Shaping a nanobody against a plasmid stabilization protein from Anaerovibrio

The target is a protein from Anaerovibrio annotated as part of a plasmid stabilization system. The site is a helical surface, where nonpolar side chains lie among charged and polar ones.

Target sequence: MKYTVIVSPNAKEQLVTKAAELTIVQDEALGQKFIDAFISGKESLENMPERGARRLKYLPPMYRLIPFWLHLWLVYRVNKKEKVVYIDLVLDDRSDYGSLFDT

Starting nanobody: QVQLVETGGGLVQAGGSLRLSCAASGSISSIDFMGWFRQAPGKEREFVATIYLGRGKTYYADSVKGRFTISRDNGKNMVYLQMHSLKPEDTAIYYCAAFEFDLDTLGKLYKYWGQGTQVTVSS

Predicted complex (target, then binder):
């Protein structure tokens, strides 16, 4: 029923780096809001993880994405047999849009 | 469960140099960033510099770029702030800080502060 969600080392580094930038430059409350938004997104993938769009032009077709923060998306894959979700990448949609979406 | 101890503060003439050290002890394996903040009399505590303990990426406040260098000792969880070209405006209590981002369990930011060390730059 409930999927186990695993954050890969690469995604964890991206998340921690962003959280630190917000905390250090802005304030602790902003950093905590970012962490809360990530946890909410991560928890949402424990149930119905296959709802995320498969729209990433340059990634293997099993990758899906959901938004969790302004301009930031969790990029993940689902293993239905093992009931595991892997969050492998955080993507900023202000980057090269042609590389994000299948046209 | 993290203790931070600053050393190396003191009195120095303008244009001089000083090196601050921070020793971290306790449950330190999960600390992601260590760094320095400072507080001058009558002002709010402000960011100075921080280092990511993973890959060693560094960040600086604009007011100290080019004059201050943050570094670390991987084996001992020591963080250093090398200060050059010191100005009277750098006079403050300097606090070591450590940050842990618990993304796996509680979704919490943990902060740890040292007691601070005084830096005084005379004109």
């Amino acid at each position: 029923m409930k999927y186990t969600v695993i954050v890969s080392p690469n995604a964890k580094e991206q998340l921690v780096t962003k959280a630190a930038e917000l905390t250090i430059v802005q304030d602790e409350a902003l950093g905590q809001k970012f962490i809360d938004a990530f946890i909410s997104g991560k928890e949402s993938l424990e149930n119905m993880p296959e709802r995320g769009a498969r729209r990433l032009k340059y990634l293997p077709p099993m990758y899906r994405l959901i938004p969790f923060w302004l301009h930031l998306w969790l990029v993940y894959r689902v293993n239905k047999k093992e009931k595991v979700v892997y969050i492998d990448l955080v993507l900023d949609d202000r980057s090269d849009y042609g590389s994000l979406f299948d046209t | 469960q993290v203790q931070l101890v600053e050393t190396g503060g003191g009195l120095v003439q303008a244009g001089g140099s000083l090196r601050l050290s921070c020793a971290a002890s306790g449950s330190i394996s999960s600390i992601d960033f260590m760094g320095w903040f400072r507080q001058a009399p009558g002002k709010e505590r402000e960011f100075v510099a921080t280092i990511y303990l993973g890959r060693g990426k560094t960040y600086y406040a604009d007011s100290v770029k080019g004059r201050f260098t943050i570094s670390r000792d991987n084996g001992k969880n020591m963080v250093y702030l090398q200060m050059h070209s010191l100005k009277p405006e750098d006079t403050a209590i300097y606090y070591c800080a450590a940050f842990e981002f618990d993304l796996d369990t509680l979704g919490k930011l943990y902060k740890y502060w040292g007691q601070g060390t005084q830096v005084t730059v005379s004109s």

Residues are numbered sequentially along each chain, without an antibody numbering scheme. Every structure and effect here comes from a structural model, so each is plausible but untested by experiment.

At the start, the binder's F33 in CDR1 and F101 and L103 in CDR3 cover a nonpolar patch that includes target V16, A20 and I35. Framework F47 rests on target I24, while the binder's R55 and K111 form salt bridges with target E13 and E28, respectively. Each variant is made from the best design so far, called the template, and compared with it.

We begin with F101→D, L103→K and K111→F, all in CDR3. The result is a large predicted loss, and the model cannot place the binder with confidence. F101 had covered target V16, A19, A20 and I35, and L103 had also reached target L15 and F38. Burying charges on such a surface is probably costly, though the changes, including removal of the K111 salt bridge, cannot be separated.

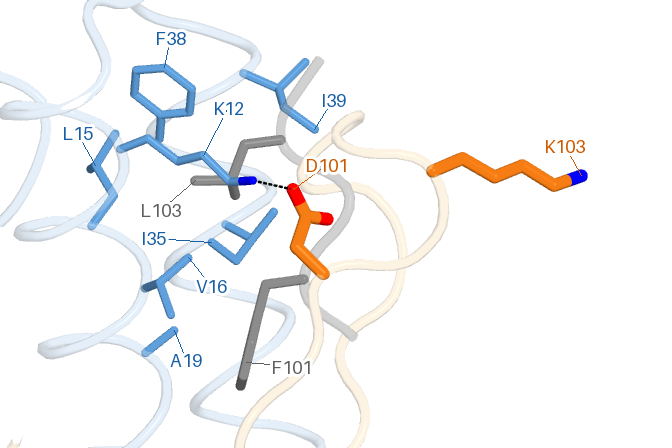
F101→D and L103→K near target L15, V16, A19, I35 and F38, with old side chains gray, new ones orange and target residues blue. Throughout, dashed lines are the polar contacts of just the one model drawn; a bond that most other predictions lack is treated as absent in the text.

Combining D32→N in CDR1, Y52→F in CDR2 and L109→M in CDR3 gives a variant that underperforms in silico. N32 still touches target V16, and F52 adds target T17 to its contacts. M109 settles on target A19, giving up the leucine's contact with target T23 and its backbone hydrogen bond to target Q32. That shift may matter, but any of the three could be responsible.

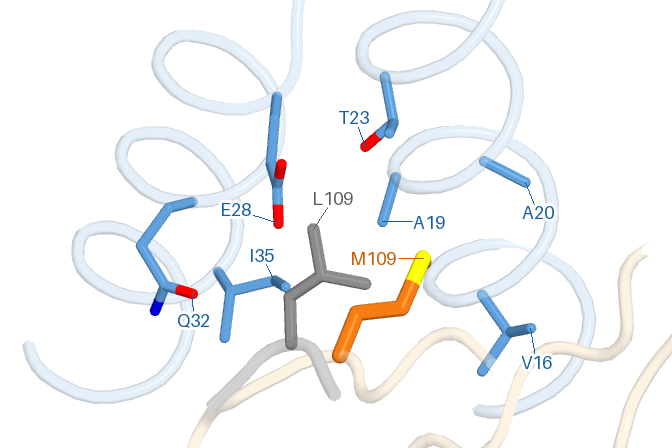
L109→M among target A19, T23, Q32 and I35.

On its own, L109→I brings a predicted gain. Isoleucine keeps target T23 and adds packing against target G31, Q32 and I35, although the backbone hydrogen bond goes. The binder's F101 now reaches target T23 too. Isoleucine branches closer to the backbone than leucine or methionine, which seems to suit the space beside the target's small glycine. This becomes the template.

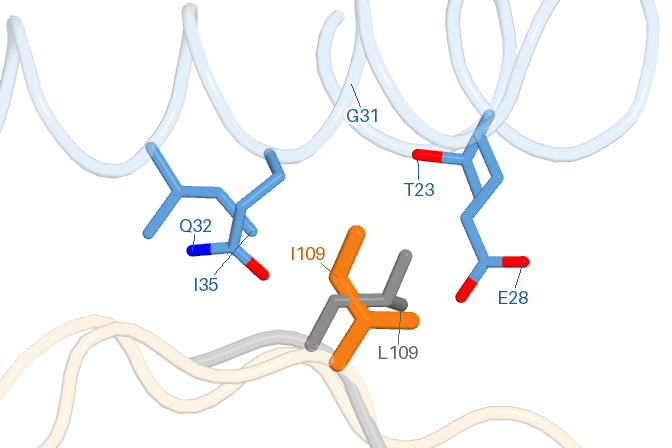
L109→I beside target T23, G31, Q32 and I35.

With F101→K, the variant underperforms badly in silico. No reliable binding arrangement emerges. The ring had been surrounded by target V16, A19, A20, T23, I24 and I35, and a flexible, charged lysine would likely neither fill that space nor find a partner for its charge.

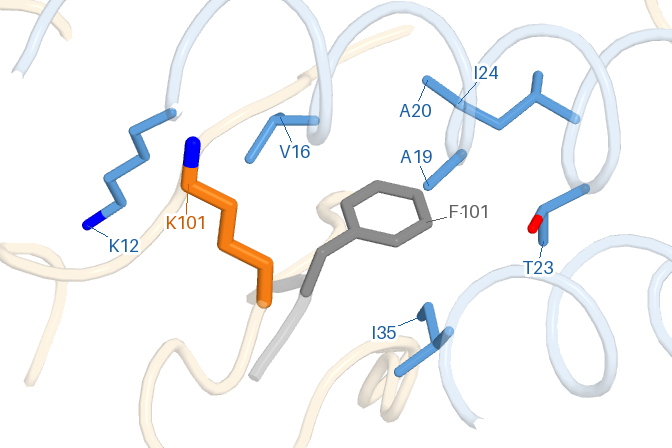
F101→K laid onto the earlier design's pose, near target V16, A19, A20, T23, I24 and I35.

Now take I28→T in CDR1 with K108→R and K111→T in CDR3. Together they outperform the template in silico, and all three are carried forward. Position 28 of the binder has no lasting target contact either way, and R108 only grazes target Q32 and I35, as the lysine did. T111 gives up the salt bridge to target E28. The binder's Y52 picks up target V16, but some packing on target I24 and V25 is lost. These contacts do not explain the improvement.

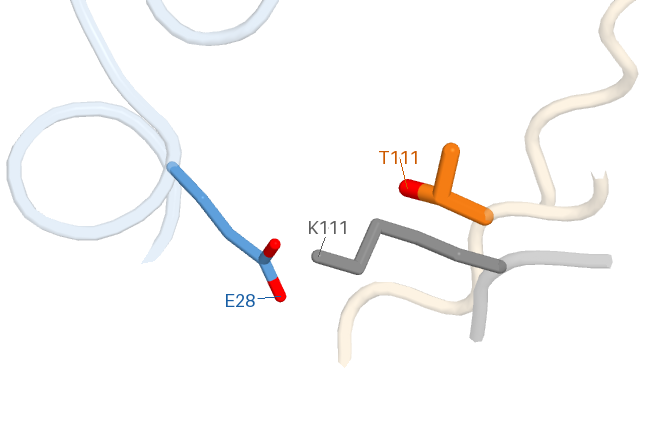
K111→T near target E28.

A predicted loss follows from R108→T, so arginine stays. Both side chains merely brush target Q32 and I35, leaving no clear explanation at the interface. Length or positive charge, which arginine shares with the original lysine, may help here.

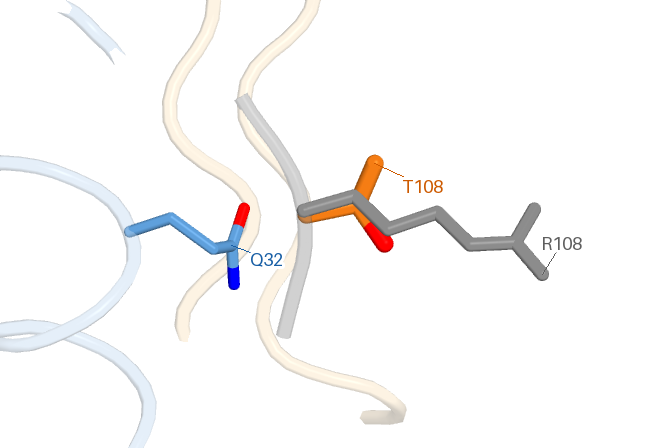
R108→T near target Q32.

In CDR2, G54→K yields a predicted gain. Glycine had no lasting contact, whereas lysine lies against target E13 and forms a salt bridge, joining the binder's R55 at that acid. Elsewhere, binder F33 and F47 recover target I24 and V25, and Y59 hydrogen bonds to target E21, while Y52 loses target V16 and F101 loses target I35. The added charge pairing is a likely source of the benefit, and K54 enters the template.

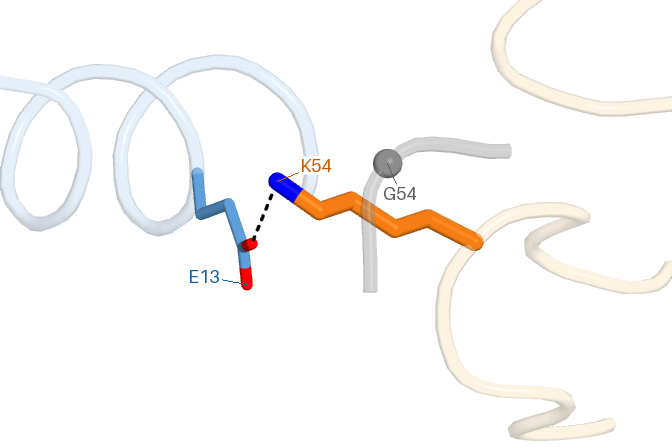
G54→K beside target E13.

The CDR3 substitution F99→Y makes no appreciable predicted difference. Tyrosine keeps the ring's contact with target I24 and also touches target T23. There appears to be room for the hydroxyl but little reward for it, and the template retains F99.

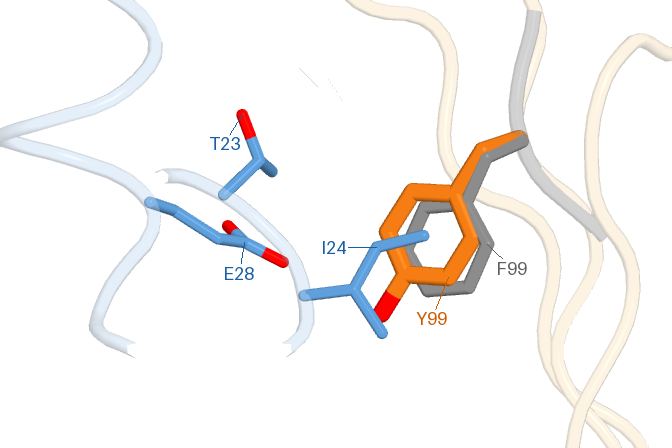
F99→Y near target T23, I24 and E28.

T105→P, also in CDR3, performs about level with the template in silico. Either residue only skims target I39, though the binder's L103 loses target F38 in the variant. This peripheral position seems to tolerate a more rigid backbone without benefiting, so threonine remains.

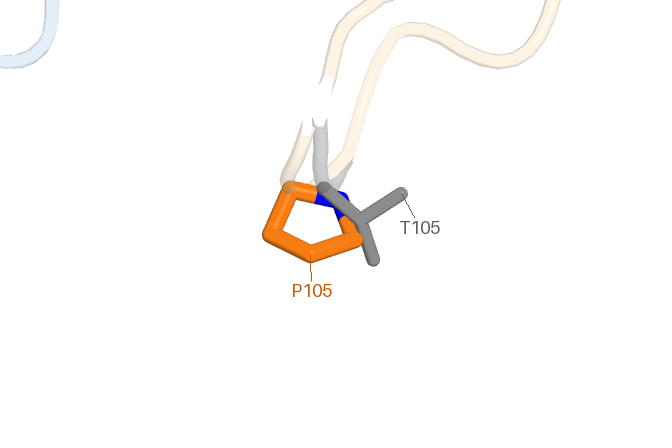
T105→P, with no target residue close enough to be drawn.

Making F33→L, Y59→W and F101→Y together produces a large predicted loss. L33 no longer reaches target T17 or I24, and Y101 loses target A20 and T23. W59 packs on target T17 and E21 but lacks the tyrosine's hydrogen bond. The binder's I109 also withdraws from target T23, G31 and Q32. New contacts, including a backbone hydrogen bond from binder D104 to target K42, apparently cannot make up for the thinner central packing.

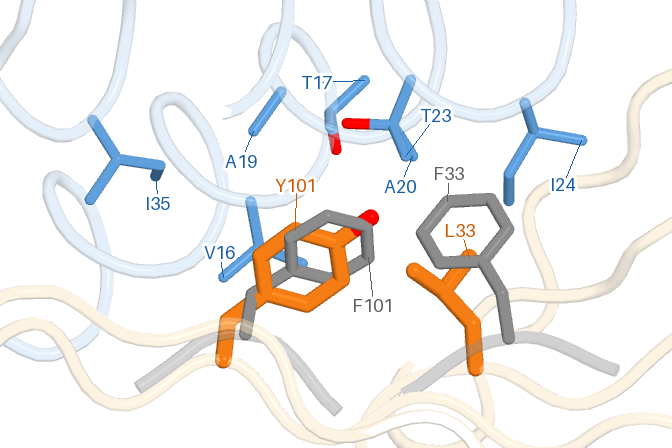
F101→Y and F33→L near target V16, T17, A19, A20, T23 and I24.

Another variant joins F33→L and F101→Y with R55→L in CDR2, and it underperforms by a wide margin in silico. L33 makes only glancing contact with target V16 and A20. L55 touches target E13 but cannot form the salt bridge, and Y101 trades target T23 for I35. The substitutions shared with the previous variant are suspects, though neither variant separates them.

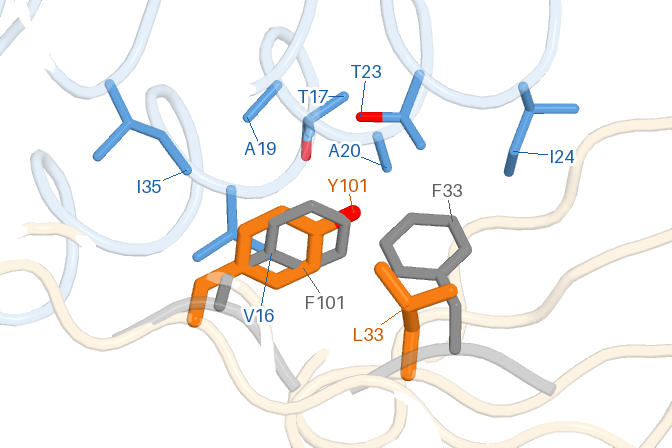
F101→Y and F33→L near target V16, A19, A20 and I35.

Reverting position 111 with T111→K leaves the prediction essentially unchanged. Lysine restores the salt bridge to target E28, which threonine scarcely touches, while the binder's I109 loses target G31. An exposed charge pair may earn little because both partners are already well served by water. The template keeps T111.

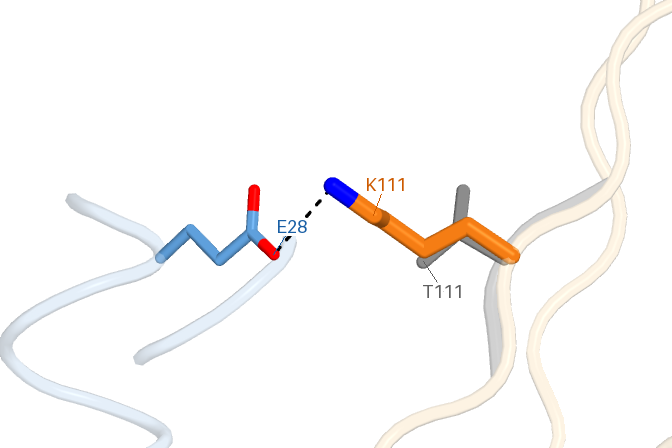
T111→K beside target E28.

For F101→A, the predicted loss is large. Of the ring's contacts with target V16, A19, A20 and T23, alanine keeps only V16. The binder's Y59 also loses its hydrogen bond to target E21, and I109 leaves target T23. A methyl group is presumably too small to fill this space and support the surrounding contacts.

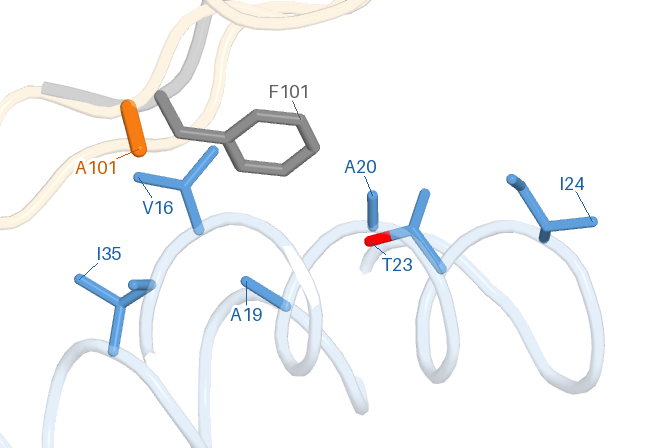
F101→A facing target V16, A19, A20 and T23.

F101→L likewise underperforms severely in silico. The model finds no dependable placement for the binder. Since leucine is sizeable and nonpolar, oiliness alone seems insufficient. The target's small A19 and A20 probably leave a shallow surface best matched by a flat ring.

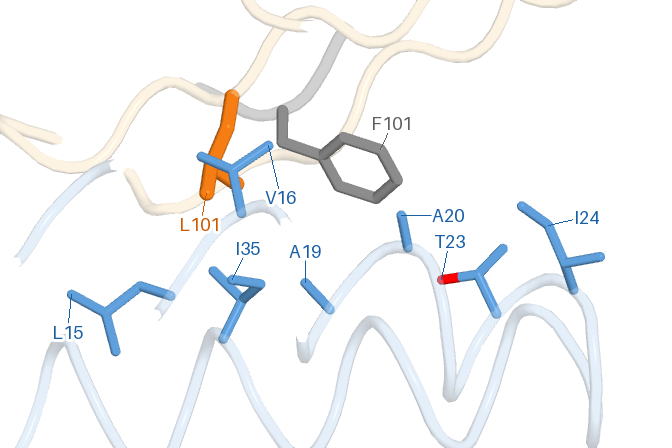
F101→L near target V16, A19, A20 and T23.

The combination of F33→L, K57→L in CDR2 and I109→L shows a large predicted loss. L33 keeps only target A20, and position 57 exchanges a faint contact with target E21 for one with target E13. L109 regains the backbone hydrogen bond to target Q32 and touches target E28, but gives up the isoleucine's packing. Binder Y59 also lets go of target E21. Undoing the earlier gain at 109 probably contributes, although the blame cannot be divided.

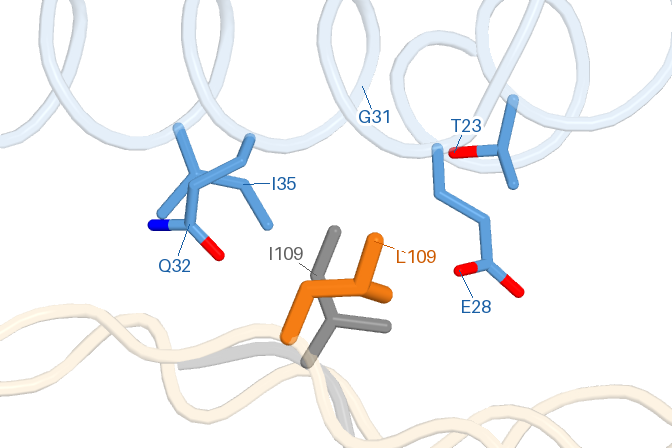
I109→L near target T23, E28, G31, Q32 and I35.

Tested alone, F101→Y underperforms heavily in silico. Tyrosine keeps target V16 and A20 but loses A19 and T23. The binder's I109 loses target G31 and Q32, and Y59 loses its hydrogen bond. The hydroxyl seems to have no comfortable place in this nonpolar patch. This substitution could by itself account for the losses of both combinations that contained it.

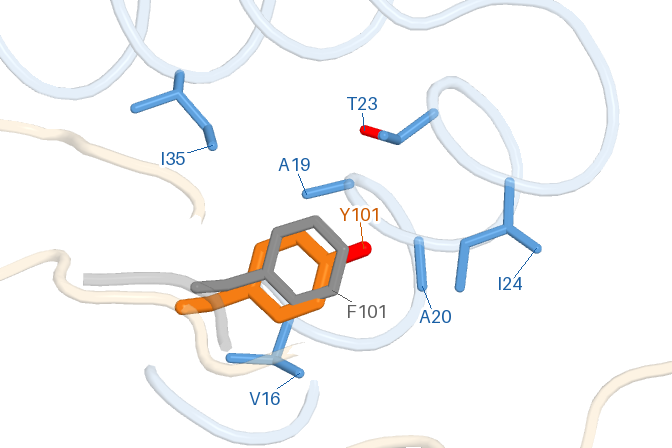
F101→Y facing target V16, A19, A20 and T23.

The best design overall is therefore the template carrying I28→T, G54→K, K108→R, L109→I and K111→T. It represents a large predicted gain over the start, and its interface is modelled with confidence.

Final nanobody: QVQLVETGGGLVQAGGSLRLSCAASGSTSSIDFMGWFRQAPGKEREFVATIYLKRGKTYYADSVKGRFTISRDNGKNMVYLQMHSLKPEDTAIYYCAAFEFDLDTLGRIYTYWGQGTQVTVSS

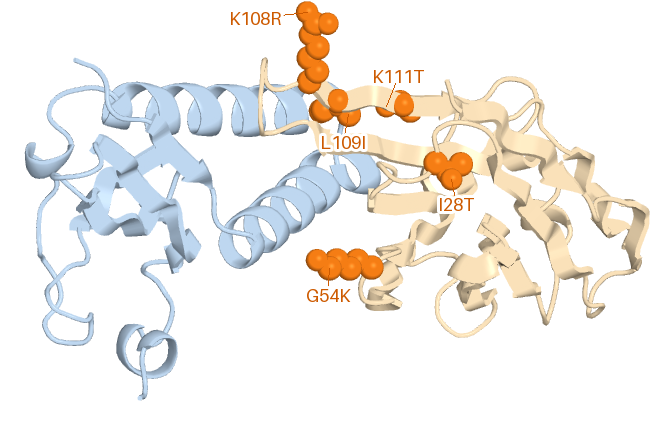
The final complex, with the target pale blue, the binder pale orange and side chains that differ from the start shown as orange spheres.

What does this target want from a binder? Above all, the predictions favor phenylalanine at binder position 101, over target V16, A19, A20 and T23. Lysine, alanine, leucine and even tyrosine each bring a large predicted loss there. Isoleucine is favored at 109, against target T23, G31, Q32 and I35. The binder's F33 and L103 extend this nonpolar core and look worth keeping, though they were only changed in combinations. Its F37, F47, T50 and F99 gather around target I24.

Around that core, the predictions favor positive side chains at binder positions 54 and 55 facing target E13, with the direct evidence coming from K54, and arginine over threonine at 108. Binder Y59 supplies a hydrogen bond to target E21. A salt bridge to target E28 appears optional, and positions 99 and 105 tolerate the substitutions tried. What the predictions advise against is burying charge or a hydroxyl at the center of the nonpolar patch, or shrinking the ring that covers it.